The target is an Actinomycetota protein containing a pyridoxamine 5'-phosphate oxidase N-terminal domain. Its site combines a largely hydrophobic helix, neighboring strands and lysine-rich loops. The binder is an 89-residue minibinder. All structures and binding changes here are computed, not measured.

Target sequence: MNHPIASAKYVSFVSYRRDGTPVATPVWIAPLGNDFGFTIDNESGKAKRLAHTNRATIQQCDVKGKVAEGTPMYDCTAKVVLLGEAEIVRDAIAKKYGITYKVFSVYLWFTDRFGKKKHQPETAVIVSLAS

Starting binder: SPFTRTERLQLRFMRFWHVIEEVVPEPGAPGLSLRSLIAAAYQLHLVNQALDPDDEADPFPEELAEERDRRFRPYLRPAVRADQAAAAQ

Each mutant is built on and compared with the reference, the best design so far.

## Mutant 1: positions 9 and 15

Valine in place of Leu9, histidine in place of Arg15. Predicted outcome: a large loss of affinity. In the reference's first helix, Leu9 lies against target Tyr107, Leu108 and Thr111, and Arg15 against target Lys64. The mutant has no reliable pose. Shorter, β-branched valine may suit this helical position poorly, but either substitution could be responsible.

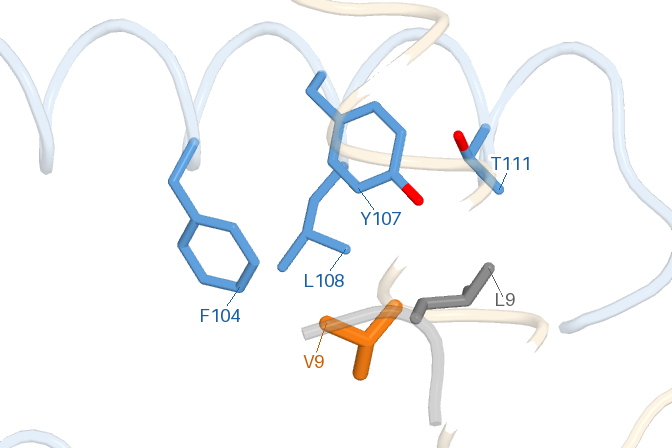
Valine in place of Leu9, overlaid on the earlier pose near target Tyr107, Leu108 and Thr111 (old side chain gray, new orange, target blue). Only one of the repeated predictions is pictured each time, with dashes for its possible hydrogen bonds; some don't hold up in repeat predictions, and the text doesn't count them.

## Mutant 2: positions 5 and 42

Aspartate in place of Arg5, with phenylalanine in place of Tyr42, is predicted to weaken binding. Arg5 forms a salt bridge with target Asp112, while Tyr42, in the second helix, touches target Phe110. The new pose is uncertain, but aspartate could turn that attraction into repulsion.

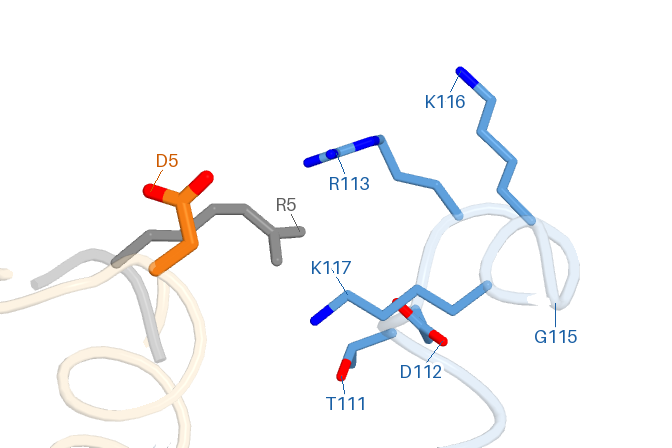
Aspartate in place of Arg5, near target Asp112 and Lys117.

## Mutant 3: positions 3 and 14

The variant with isoleucine in place of both Phe3 and Met14 shows reduced predicted binding. Phe3, in a loop, rests on target Thr25, and Met14 on target Tyr10 and Trp28. No dependable pose emerges; flexible methionine may fit those rings better.

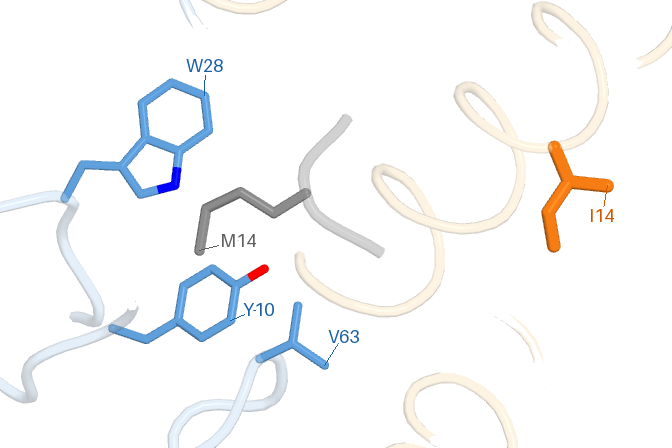
Isoleucine in place of Met14, overlaid on the earlier pose near target Tyr10 and Trp28.

## Mutant 4: positions 13 and 37

Asparagine in place of Phe13, histidine in place of Leu37. Predicted outcome: a large loss of affinity. Phe13 nestles among target Trp28, Thr100, Val103, Phe104 and Tyr107, and Leu37 meets target Ile99 and Val103. The mutant cannot be placed confidently, plausibly because polar side chains match this hydrophobic surface poorly.

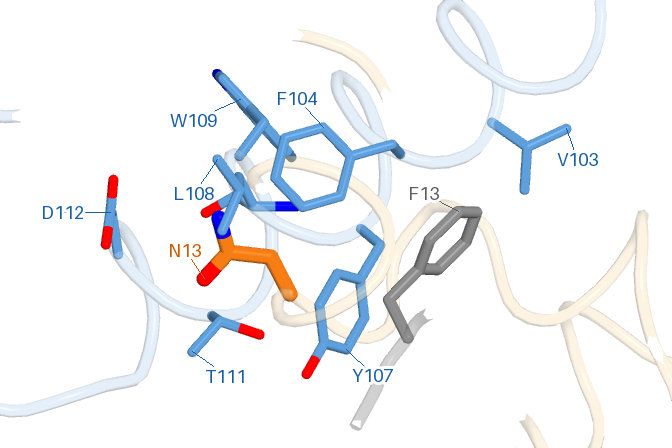
Asparagine in place of Phe13, overlaid on the earlier pose near target Val103, Phe104 and Tyr107.

## Mutant 5: positions 15 and 21

Glutamate in place of Arg15, with glutamine in place of Glu21, is predicted to weaken binding. Arg15 touches target Lys64; Glu21 pairs with target Lys9 and hydrogen-bonds to target Thr100. The new pose is unresolved, but losing the salt bridge may outweigh any new attraction to target Lys64.

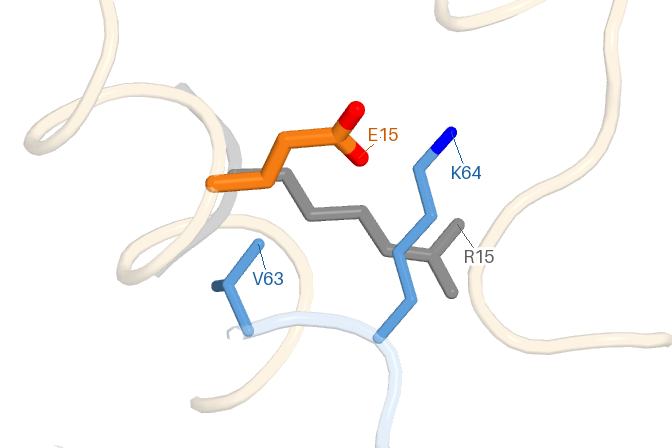
Glutamate in place of Arg15, near target Val63 and Lys64.

## Mutant 6: position 74

The variant with alanine in place of Pro74 shows greatly improved predicted binding and becomes the reference. Neither residue makes lasting target contact. Removing proline may regularize the third helix, acting indirectly. Elsewhere, binder Arg5 and Thr6 gain hydrogen bonds to the target backbone at Lys117 and Gln120, and Thr6 meets target His119. Binder Arg15 leaves target Lys64, and binder Leu37 leaves target Ile99.

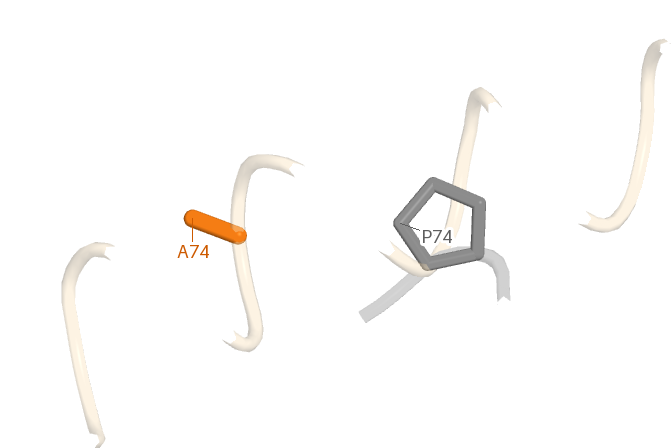
Alanine in place of Pro74, with the old binder overlaid on the new pose and no target residue nearby.

## Mutant 7: positions 14 and 41

Glutamate in place of Met14, valine in place of Ala41. Predicted outcome: a large loss of affinity. Met14 contacts target Tyr10, Val27 and Trp28, while Ala41 sits against target Tyr107 and Phe110. Without a trustworthy pose, buried charge and crowding are both possible explanations.

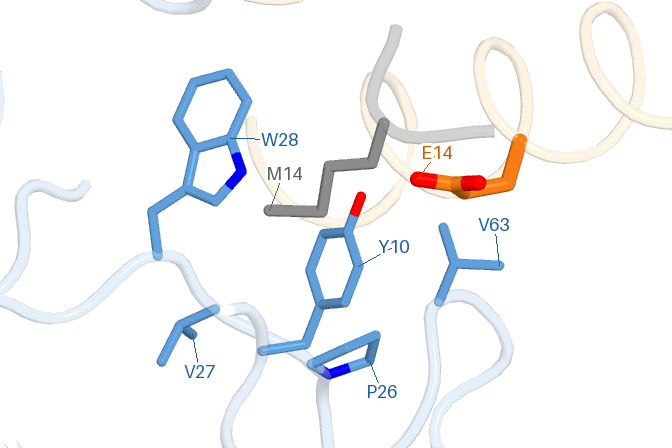
Glutamate in place of Met14, overlaid on the earlier pose near target Tyr10, Val27 and Trp28.

## Mutant 8: positions 37 and 38

Valine in place of Leu37, with glutamate in place of Ile38, is predicted to weaken binding sharply. Valine keeps the contact with target Val103, but glutamate loses isoleucine's contact with target Phe110, a ring that probably favors a nonpolar partner. The recently gained contacts of binder Arg5 and Thr6 also disappear.

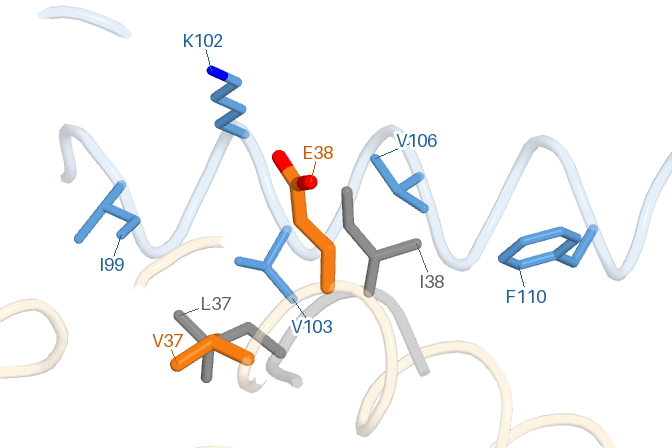
Valine and glutamate in place of Leu37 and Ile38, near target Val103 and Phe110.

## Mutant 9: positions 5 and 72

The variant with tyrosine in place of Arg5 and leucine in place of Phe72 shows improved predicted binding, and both substitutions carry forward. Tyrosine gives up arginine's hydrogen bond but lies along target Lys117, Lys118 and His119, and binder Asp55 gains a salt bridge to that Lys117. A neutral ring may suit this positive loop. Binder position 72 stays off the interface, though it could contribute indirectly.

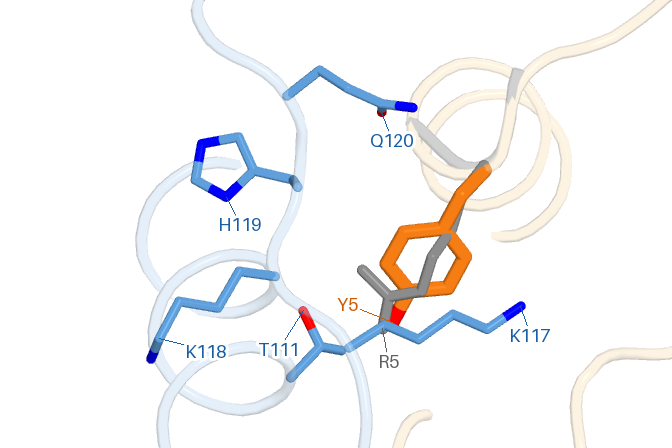
Tyrosine in place of Arg5, near target Lys117, Lys118 and His119.

## Mutant 10: positions 34 and 41

Tryptophan in place of Leu34, tyrosine in place of Ala41. Predicted outcome: a large loss of affinity. Tryptophan presses on target Ile99, which leucine only grazes. Tyrosine adds target Val103 and Val106 but loses target Phe110. Binder Phe13, Trp17 and Ile38 also lose contacts, suggesting that the added bulk disturbs neighboring packing.

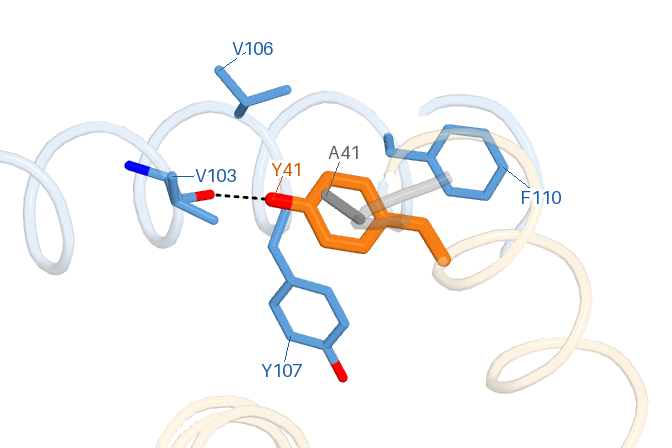
Tyrosine in place of Ala41, near target Val103, Val106, Tyr107 and Phe110.

## Mutant 11: positions 2 and 27

Glutamate in place of Pro2, with leucine in place of Pro27, is predicted to strengthen binding, giving a new reference. Neither position steadily touches the target, before or after. Binder Arg12 replaces binder Asn48 as a hydrogen-bond partner of target Tyr107, and binder His45 leaves target Thr111. These contacts do not explain the gain.

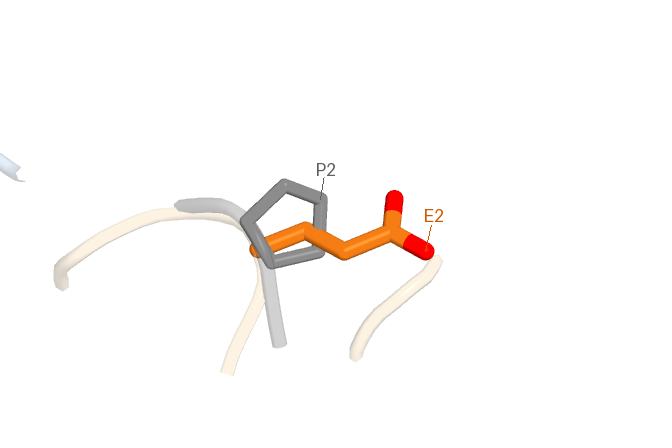
Glutamate in place of Pro2, with no target residue nearby.

## Mutant 12: positions 7 and 17

The variant with aspartate in place of Glu7 and glutamine in place of Trp17 shows greatly reduced predicted binding. Glu7 hydrogen-bonds to target Ser44 and pairs with target Lys46; Trp17 covers target Ile99, Thr100 and Val103. The mutant's placement is uncertain. Aspartate may lack the reach, and glutamine the nonpolar surface.

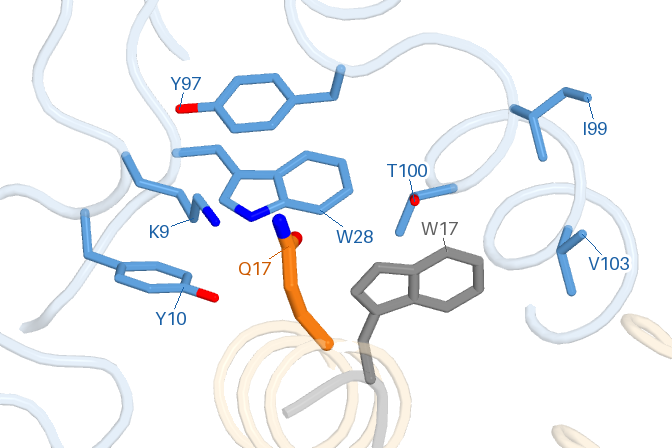
Glutamine in place of Trp17, near target Ile99, Thr100 and Val103.

## Mutant 13: position 12

Isoleucine in place of Arg12. Predicted outcome: essentially no change in affinity, so the reference stays. The hydrogen bond to target Tyr107 gives way to a glancing contact, suggesting that this bond is dispensable.

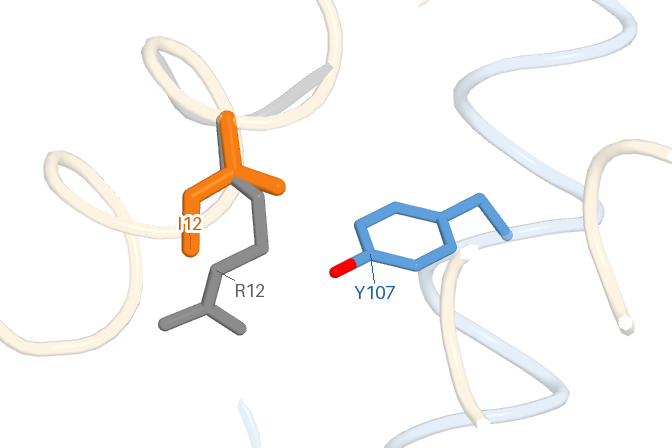
Isoleucine in place of Arg12, near target Tyr107.

## Mutant 14: positions 9 and 44

Isoleucine in place of Leu9, with lysine in place of Leu44, is predicted to weaken binding greatly. Both keep their partners, including target Tyr107, but binder Tyr5 and Thr6 lose packing against the target's His119 loop. Altered branching may shift these neighbors, or lysine's charge may be costly beside the ring.

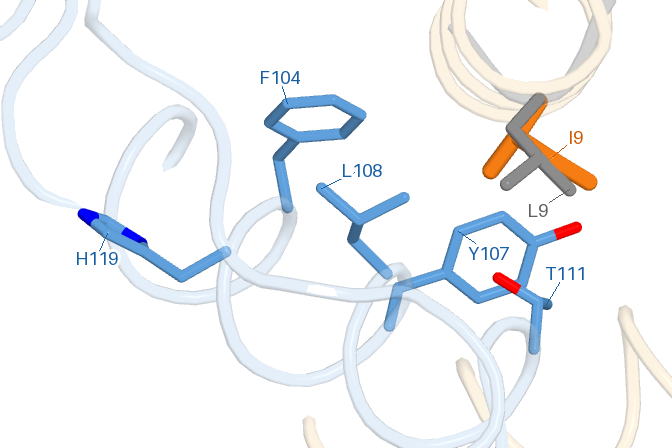
Isoleucine in place of Leu9, near target Tyr107, Leu108, Thr111 and His119.

## Mutant 15: positions 4 and 17

The variant with arginine in place of Thr4 and aspartate in place of Trp17 shows much weaker predicted binding. Arginine stays against target Asp41 and Glu43, forming a salt bridge with the latter, but approaches positive target Lys48. Aspartate pairs with target Lys9 but abandons target Ile99 and Val103. The new salt bridges apparently cannot replace tryptophan's hydrophobic coverage.

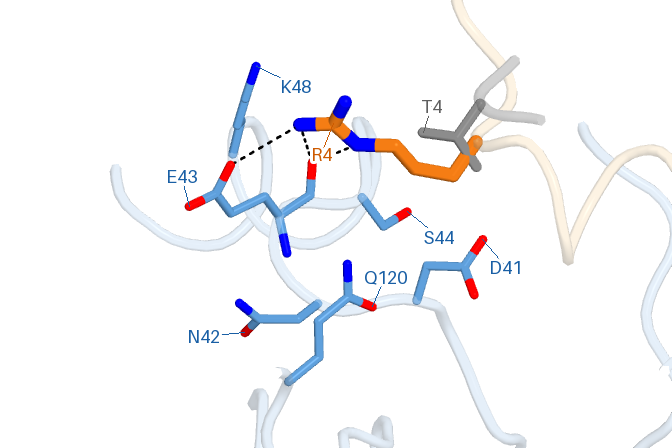
Arginine in place of Thr4, near target Asp41, Glu43 and Lys48.

## Mutant 16: positions 11 and 12

Methionine in place of Leu11, serine in place of Arg12. Predicted outcome: about the same affinity, and neither is kept. Methionine loses leucine's contact with target Pro26, while serine retains the hydrogen bond to target Tyr107. Restored contacts from binder His45 and Asn48 may compensate.

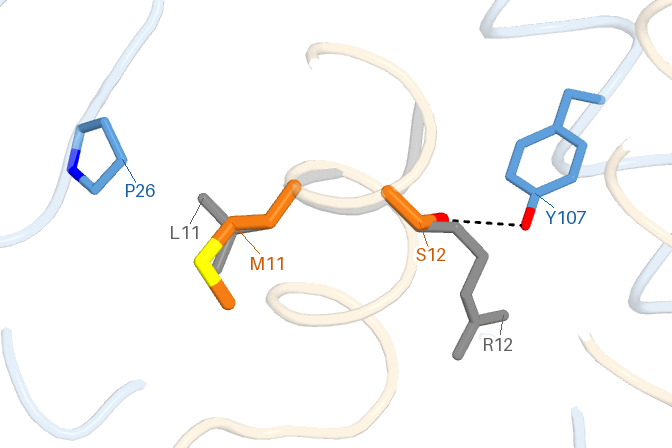
Methionine and serine in place of Leu11 and Arg12, near target Pro26 and Tyr107.

## Mutant 17: positions 7 and 54

Phenylalanine in place of Glu7, with tyrosine in place of Asp54, is predicted to weaken binding severely. Phenylalanine moves to target Thr25 and Val27, forfeiting glutamate's bonds to target Ser44 and Lys46. Tyrosine, in a binder loop, only brushes target Lys116 and Lys117, losing aspartate's salt bridge to the former. Unpairing the lysines probably contributes.

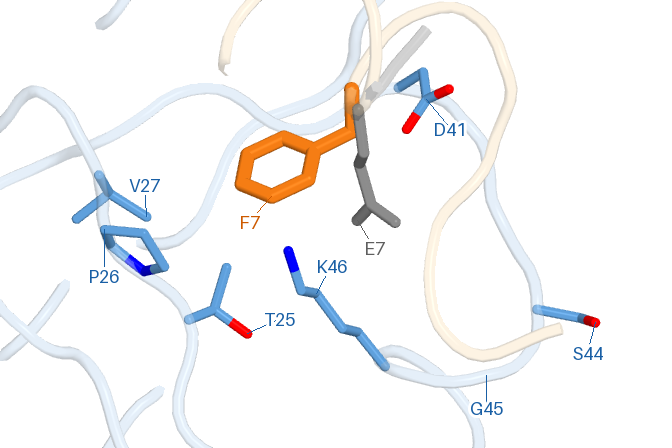
Phenylalanine in place of Glu7, near target Thr25, Val27, Ser44 and Lys46.

## Mutant 18: positions 9 and 15

The variant with lysine in place of Leu9 and tryptophan in place of Arg15 shows reduced predicted binding. Lysine keeps target Leu108 and Thr111 but loses target Tyr107. Tryptophan rests on target Lys64, removing a like-charge encounter, yet this may not offset placing a charge on the hydrophobic helix.

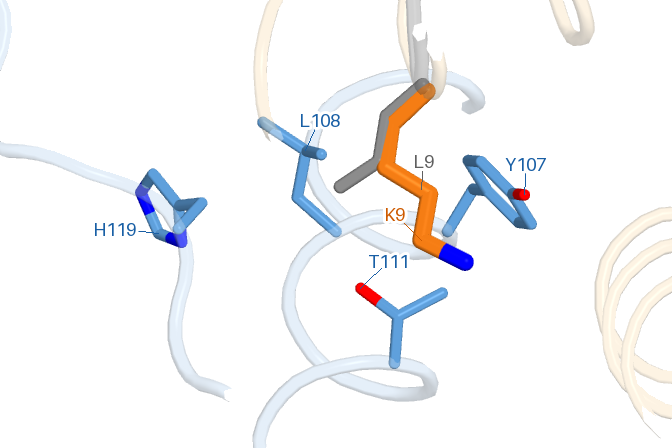
Lysine in place of Leu9, near target Tyr107, Leu108 and Thr111.

## Final design

The best design is mutant 11, predicted to bind far better than the start. It carries Glu2, Tyr5, Leu27, Leu72 and Ala74, of which only Tyr5 steadily contacts the target.

Final sequence: SEFTYTERLQLRFMRFWHVIEEVVPELGAPGLSLRSLIAAAYQLHLVNQALDPDDEADPFPEELAEERDRRLRAYLRPAVRADQAAAAQ

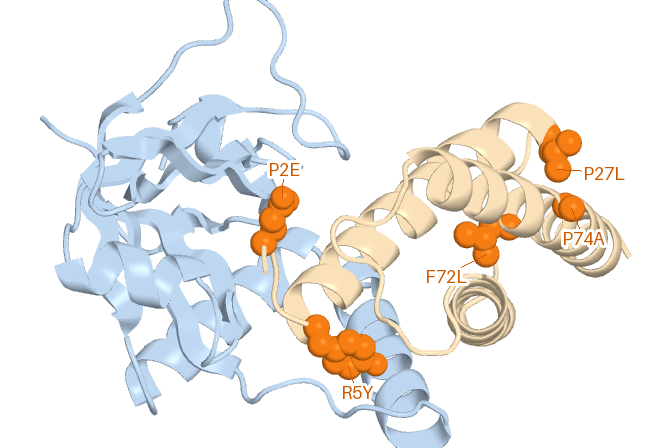
The final complex, with the target pale blue, the binder pale orange and substituted side chains as orange spheres.

## What the target favors

The predictions favor a hydrophobic binder face against the target's Ile99–Phe114 helix and Trp28 region: leucine at 9, aromatics at 13 and 17, methionine at 14, aliphatic residues at 37, 38 and 44, and small alanine at 41. Around it, they favor binder Glu7, Glu21 and Asp54 opposite target Lys46, Lys9 and Lys116, and binder Tyr5 along the positive loop. Binder positions 11 and 12 tolerate change, and alanine in place of Pro74 helps from outside the interface.

Most of these preferences are inferred from paired substitutions. Taken together, the predictions argue against putting polar or charged residues in the hydrophobic face, enlarging binder Ala41, or removing the acids that pair with target lysines.